Biochemist: The target is a ClbS/DfsB family four-helix bundle protein from Chloroflexota.

Target sequence: MTPKIQLLETLKSRRAEWDALLASVGEERMDIPGAAGHWSVKDILSHVTAYERWLVEWLTAASQNTFPAPSPLDDADIERRNARVYESTRVMSLQDVMNDARQNFEALLDIIEILSDDYFDNPQTAEWFMKPYWSKMKTVPDAVINLSVDHYEEHIPSIMAWVGGRYTCPGGRCQGRTSATQ

Starting binder: MSGLSKEEQKELIKKRLVEVVKEMFALADENDDSNLKDPEIKKEADEKHEEMIILILIYNELQQ

The predicted pose of the binder on its target:
Amino acid sequence: MTPKIQLLETLKSRRAEWDALLASVGEERMDIPGAAGHWSVKDILSHVTAYERWLVEWLTAASQNTFPAPSPLDDADIERRNARVYESTRVMSLQDVMNDARQNFEALLDIIEILSDDYFDNPQTAEWFMKPYWSKMKTVPDAVINLSVDHYEEHIPSIMAWVGGRYTCPGGRCQGRTSATQ
Amino acid sequence: MSGLSKEEQKELIKKRLVEVVKEMFALADENDDSNLKDPEIKKEADEKHEEMIILILIYNELQQ
Repeated sequence: MTPKIQLLETLKSRRAEWDALLASVGEERMDIPGAAGHWSVKDILSHVTAYERWLVEWLTAASQNTFPAPSPLDDADIERRNARVYESTRVMSLQDVMNDARQNFEALLDIIEILSDDYFDNPQTAEWFMKPYWSKMKTVPDAVINLSVDHYEEHIPSIMAWVGGRYTCPGGRCQGRTSATQ
Repeated sequence: MSGLSKEEQKELIKKRLVEVVKEMFALADENDDSNLKDPEIKKEADEKHEEMIILILIYNELQQ
């Protein structure tokens, strides 16, 4: 199995876990603030999607030997860039945020399939531009994983803690079910 | 007085852009978790960010 195919399989598998978590949260709860500070689950989804889009835009531009349009994520000030993404996306409907997330993940898979195998087999292929932006990531597969599925997973604990903290005892199960019924 | 072709201009901008981005992120990484506490470092990083934006816009104009 080639490094490209192995990467695609990894992305699809770990994305499916993320999608299942979001489905378990449910749309009625996704816009409620508090999952991460003042952020809702919808805001977290917009946040991870913005980083994944940045990745897609850079890979696409690199494949064309050019640079993408300026992005808020080009800002080295982490708090400032995250706040700009939050302000620009918080006004989007939940449906638009969910569609954007799905379309961007499909675009990530598409650009990986289009890129020559050399991007995945030879670390030096993208070194000339990748190092300035992603200096801690040694290879294109490392950058892809870090800016997509690893980033989703960084937010899973806060989402799960928030969902757990907001549940009441469903259907009275906190009392238990007795066998005394006849 | 332009001695440079459109493609030569794009190559020079590309080289400068790579350098500016590298310098900008290196400035942010030189600080602790509050990255940009030093106002002089923050100002320099912001100037690099502004230069980066301008270079991208010029590059895109040359591509039409």

Structural biologist: Every structure and binding change here is computed, not measured.

Biochemist: The first step is Met24Tyr + Asp46Gln. Met24, in binder helix 1, touches target Ala76; Asp46, in helix 3, forms a salt bridge with target Arg80. Is the variant predicted to bind more strongly or more weakly?

Structural biologist: More weakly, so the starting design remains the baseline. No reliable pose emerges. Neutral glutamine cannot keep the salt bridge, though the bulky tyrosine could also be responsible.

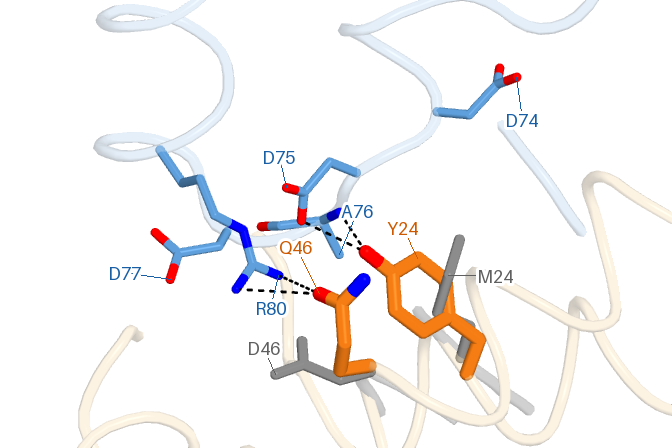
Met24Tyr + Asp46Gln near target Ala76 and Arg80, with old side chains gray, new ones orange and target residues blue. Each close-up shows one of several predicted models, with close polar atoms joined by dashes; the discussion ignores those that don't recur across predictions.

Biochemist: Phe25, in helix 1, rests against target Ala76 and Tyr133. Does Phe25Tyr enhance predicted affinity?

Structural biologist: Yes, and it becomes the baseline. The ring keeps both contacts and hydrogen-bonds to the target's Asp74 backbone, while binder Val18 and Met52 gain contacts. The added hydroxyl probably helps seat a ring that already fits.

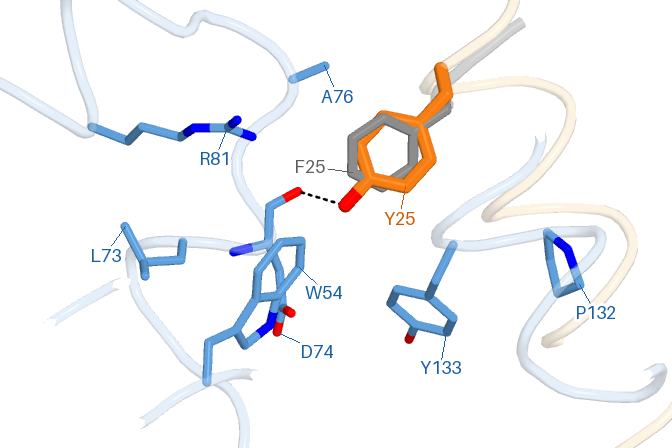
Phe25Tyr beside target Asp74, Ala76 and Tyr133.

Biochemist: In helix 3, Asp46 pairs with target Arg80 but lies near Asp75, which His49 touches. With Asp46Leu + His49Gly, is the binder predicted to become less sticky?

Structural biologist: Yes, far less, with no dependable pose. Leucine forfeits the salt bridge, while glycine removes a contact and may loosen the helix; their effects can't be separated.

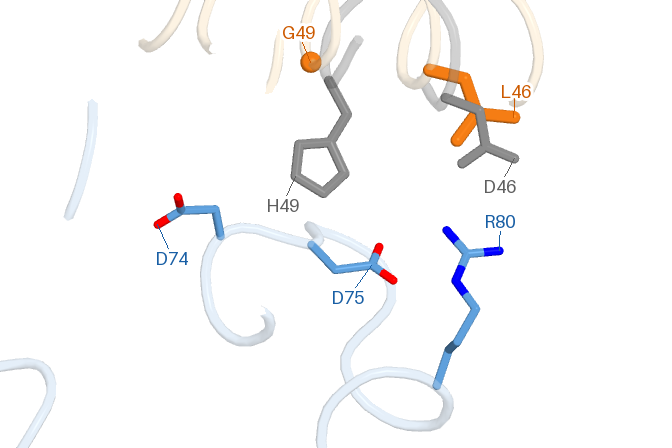
Asp46Leu + His49Gly near target Asp74, Asp75 and Arg80.

Biochemist: Tyr25 meets the target's Ala76, Tyr133 and Asp74 backbone. What happens to predicted binding with Tyr25Thr?

Structural biologist: It weakens. Threonine trades those contacts for a hydrogen bond to the target's Pro132 backbone. It seems too short to span the space the ring fills.

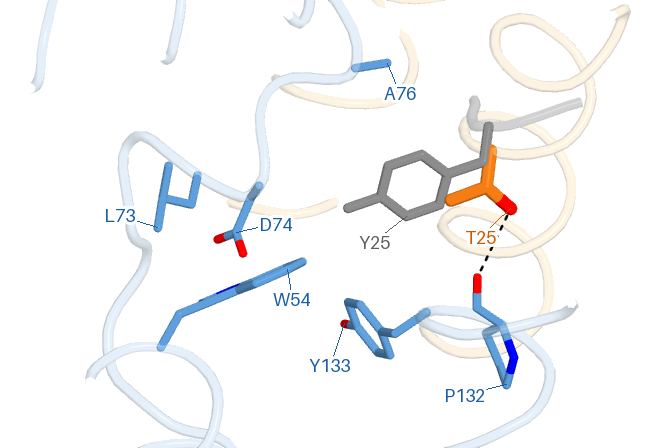
Tyr25Thr amid target Asp74, Ala76, Pro132 and Tyr133.

Biochemist: Asn35, in helix 2, only grazes target Glu79. Is Asn35Asp a stronger or weaker binder in the prediction?

Structural biologist: Weaker. The replacement puts a negative charge near Glu79, in an already acidic stretch of the target, so repulsion is the likely cause.

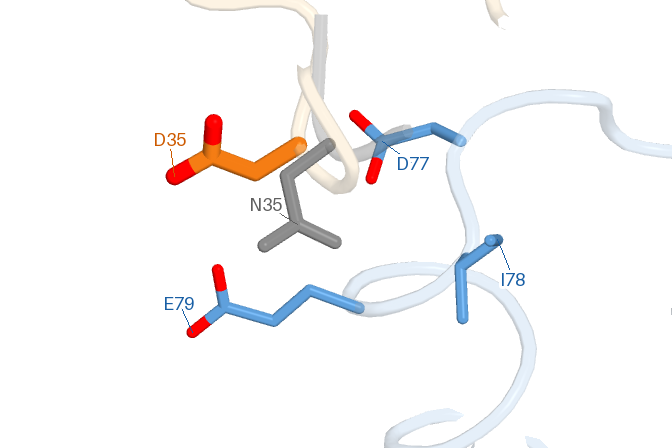
Asn35Asp near target Asp77, Ile78 and Glu79.

Biochemist: Tyr25Val + Ser34Asp replaces that ring between target Ala76 and Tyr133, plus a helix 2 serine that brushes target Ile78. Is predicted affinity enhanced?

Structural biologist: No, greatly diminished, and the binder shifts. Val25 touches target Ser135 instead, Asp34 finds no steady partner, and helix 1 rearranges around target Pro132. Losing the ring plausibly contributes, as may the extra acid.

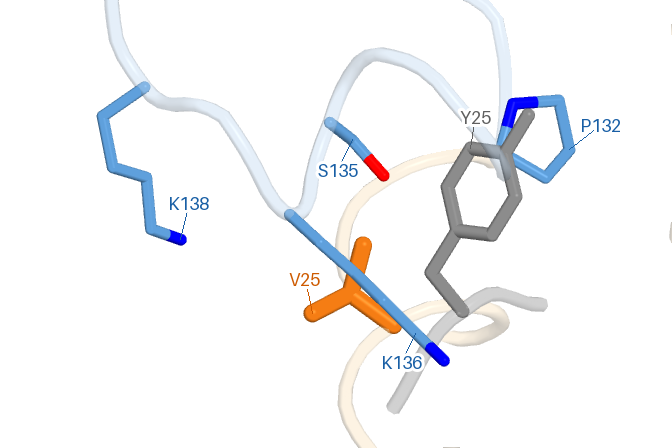
Tyr25Val near target Pro132 and Ser135, with the old binder laid onto the new pose.

Biochemist: Leu17, in helix 1, contacts target Phe67; Met52, in helix 3, contacts target Asp74 and Tyr133. Should we expect Leu17Ile + Met52Gln to make the binder less sticky?

Structural biologist: No, stickier, and both replacements enter the baseline. Ile17 stays on Phe67, while Gln52 lies against Tyr133 and hydrogen-bonds to it. An amide may suit this partly polar spot better than methionine, though neither replacement is tested alone.

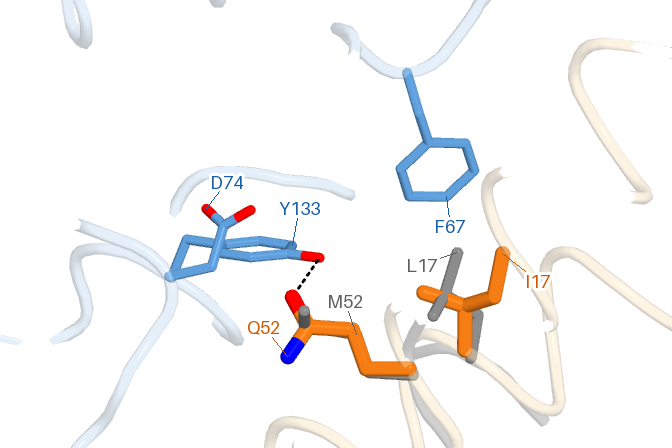
Leu17Ile + Met52Gln with target Phe67, Asp74 and Tyr133.

Biochemist: What does the prediction make of Ile17Ala + Gln52Tyr, replacing those same partners of target Phe67 and Tyr133?

Structural biologist: Binding gets weaker. Both new residues touch Phe67, but the hydrogen bond to Tyr133 disappears, as does binder Gln63's to target Thr66. Those losses, or alanine's smaller surface, may outweigh a new bond from binder Asn60 to the Phe67 backbone.

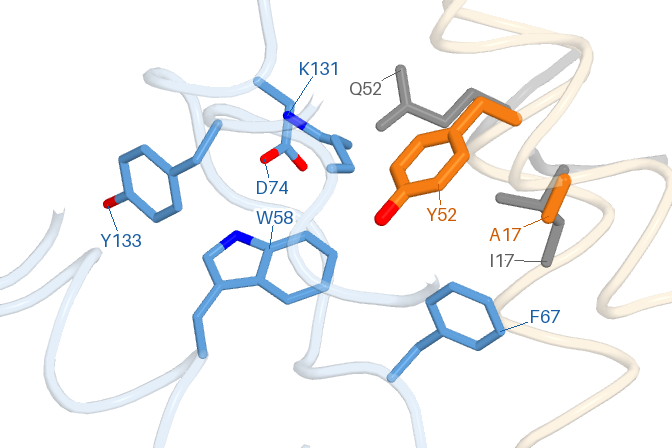
Ile17Ala + Gln52Tyr near target Phe67 and Tyr133.

Biochemist: Val18, in helix 1, sits on target Pro132, and His49 now touches target Asp74 and Asp75. Is Val18Glu + His49Asn predicted to be stronger or weaker?

Structural biologist: Weaker. Both new side chains only skim those partners. Charged glutamate is probably a poor match for proline's nonpolar ring, and asparagine covers less than histidine.

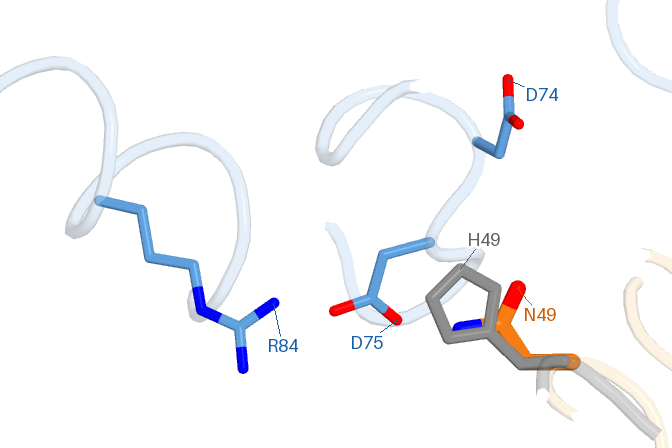
His49Asn beside target Asp74 and Asp75.

Biochemist: Lys14, in helix 1, hydrogen-bonds to target Asn65 and lies against Phe67 and Trp128; Gln52 bonds to target Tyr133. Does Lys14His + Gln52Ile raise predicted affinity?

Structural biologist: No, it falls sharply. His14 keeps the aromatic contacts and hydrogen-bonds to Trp128 instead of Asn65, while Ile52 hardly reaches Tyr133. The new bonds apparently don't compensate for the lost ones.

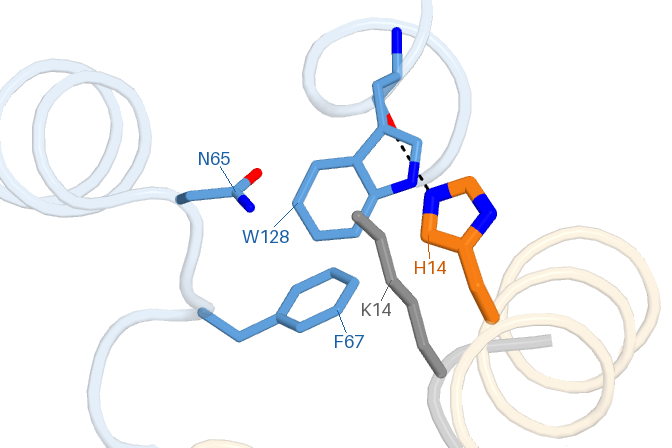
Lys14His with target Asn65, Phe67 and Trp128.

Biochemist: Lys42, in helix 3, forms a salt bridge with target Asp77, though near Arg80; His49 covers target Asp74 and Asp75. Is Lys42Ser + His49Asn less sticky in the prediction?

Structural biologist: Yes, less sticky. Ser42 just grazes Arg80, and Asn49 just grazes Asp74. Easing repulsion from Arg80 seemingly cannot repay losing both the salt bridge and histidine's packing.

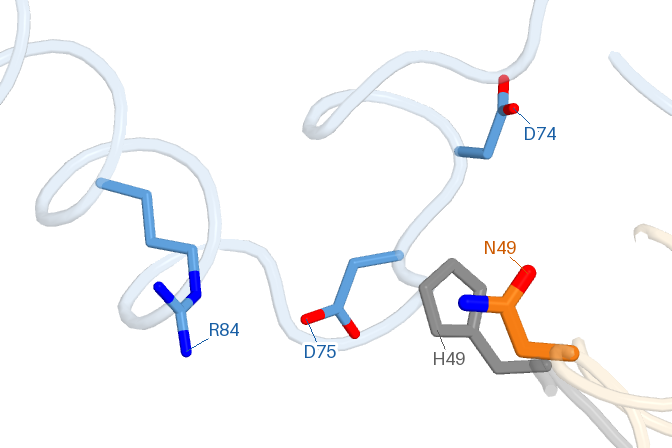
His49Asn near target Asp74, Asp75 and Arg84.

Biochemist: Leu57, in helix 3, leans on target Pro70. What happens to modelled binding with Leu57Phe?

Structural biologist: It weakens. Phenylalanine makes no lasting target contact, and neighboring binder Ile56 also loses Pro70. The larger, rigid ring probably fits this spot poorly.

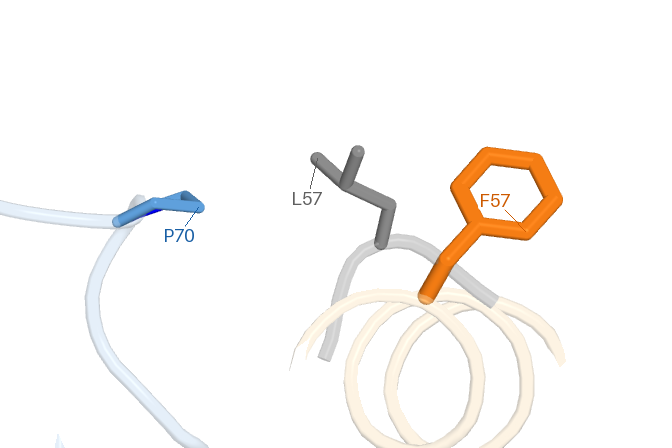
Leu57Phe near target Pro70.

Biochemist: Lys22, in helix 1, touches target Pro132; Asn60, in helix 3, hydrogen-bonds to target Thr66. Is Lys22Arg + Asn60Arg expected to bind more strongly or more weakly?

Structural biologist: More weakly, in a different pose. Arg22 forms a salt bridge with target Glu127, and Arg60 lies along target Phe67, Pro68 and Ala69, bonding to the Phe67 backbone. These attractive contacts may come at the expense of the original fit.

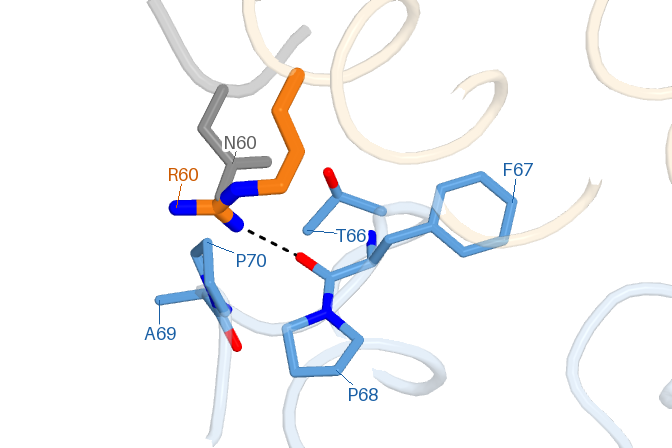
Asn60Arg along target Thr66, Phe67, Pro68 and Ala69.

Biochemist: Asn31, in the loop after helix 1, hydrogen-bonds to target Lys136. Does Asn31Leu enhance computed affinity?

Structural biologist: No, it is diminished. Leucine finds no stable partner, and binder Leu36 loses target Asp77. This loop position probably benefits from a polar side chain.

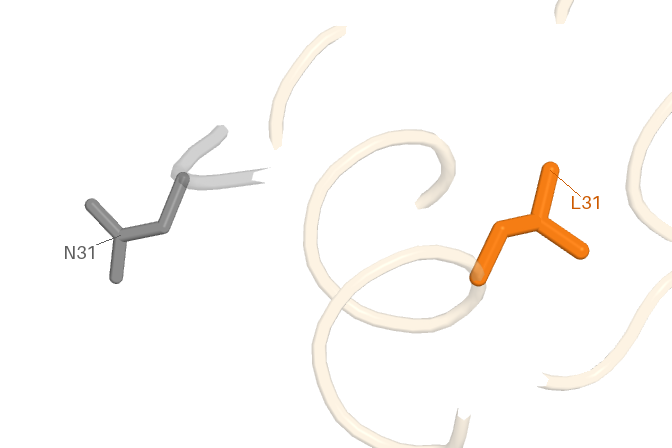
Asn31Leu, with the old binder laid onto the new pose and no target residue close enough to draw.

Biochemist: Val21, in helix 1, contacts target Pro132 and Tyr133. Tyr25 by now touches only target Ala76. Does Val21Ser + Tyr25Ile make the modelled binder less sticky?

Structural biologist: Yes, much less. Ser21 keeps both partners, but Ile25 moves to Pro132, and binder Met24 also loses Ala76. Again a branched residue seems unable to replace the ring, though serine's smaller, polar surface may contribute.

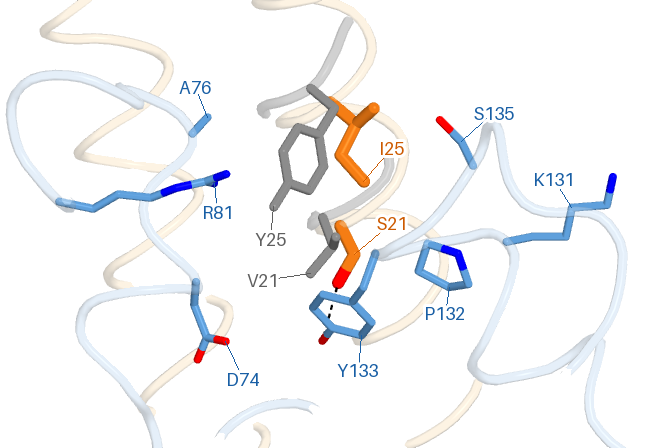
Val21Ser + Tyr25Ile near target Ala76, Pro132 and Tyr133.

Biochemist: Ala28, in the loop, scarcely reaches target Ala76. Tyr59, in helix 3, lies on target Thr66 and Phe67 and bonds to the Asn65 backbone. What happens to predicted binding with Ala28Val + Tyr59His?

Structural biologist: It improves, and both are kept. Val28 settles against Ala76, and binder Glu30 gains target Trp134 and Ser135. His59 retains the packing without the hydrogen bond, and binder Gln63's bond to Thr66 also goes. Valine may seat the loop better, but the credit can't be divided.

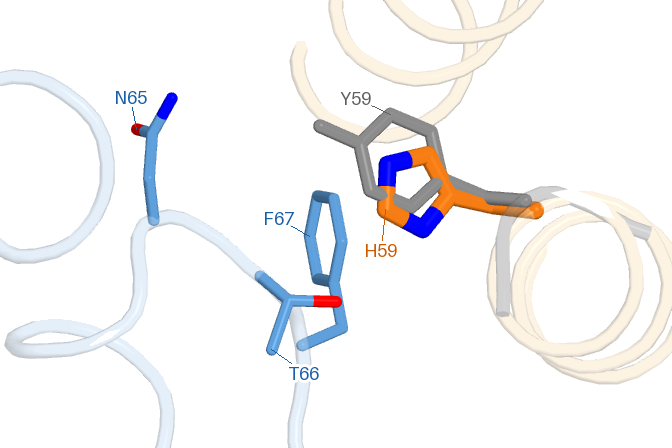
Tyr59His beside target Asn65, Thr66 and Phe67.

Biochemist: Which design is best overall?

Structural biologist: The one carrying Leu17Ile + Phe25Tyr + Ala28Val + Met52Gln + Tyr59His. It is predicted to bind far better than the start, with a confidently modelled interface.

Final binder: MSGLSKEEQKELIKKRIVEVVKEMYALVDENDDSNLKDPEIKKEADEKHEEQIILILIHNELQQ

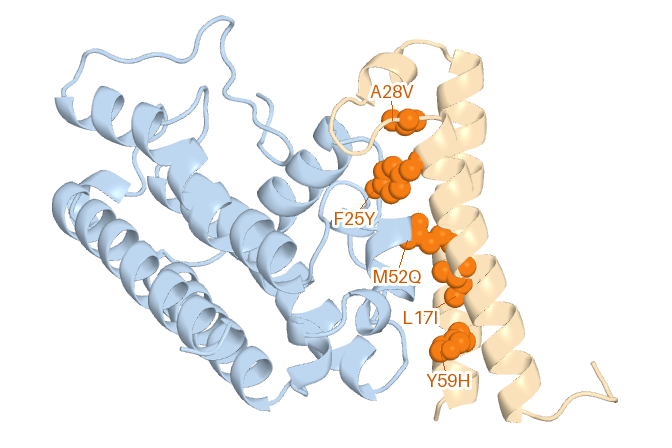
The final complex, with the target pale blue, the binder pale orange and side chains that differ from the start as orange spheres.

Biochemist: So what does this target want from a binder?

Structural biologist: The predictions favor nonpolar binder residues at 17 against target Phe67, at 18 and 21 against Pro132, at 28 against Ala76, and at 56 and 57 against Pro70. Position 25 does best with tyrosine, even though its backbone hydrogen bond doesn't persist.

Around that packing they favor matched polar partners: binder Lys14 with target Asn65, Lys42 with Asp77, Asp46 with Arg80, His49 with Asp74 and Asp75, Gln52 with Tyr133, and Asn60 with Thr66. Most of these preferences rest on paired replacements, so they are tentative.

Single replacements give the clearest warnings: avoid trading the ring at 25 for a small residue, placing an acid at 35 near target Glu79, enlarging Leu57 to phenylalanine, or putting leucine at 31.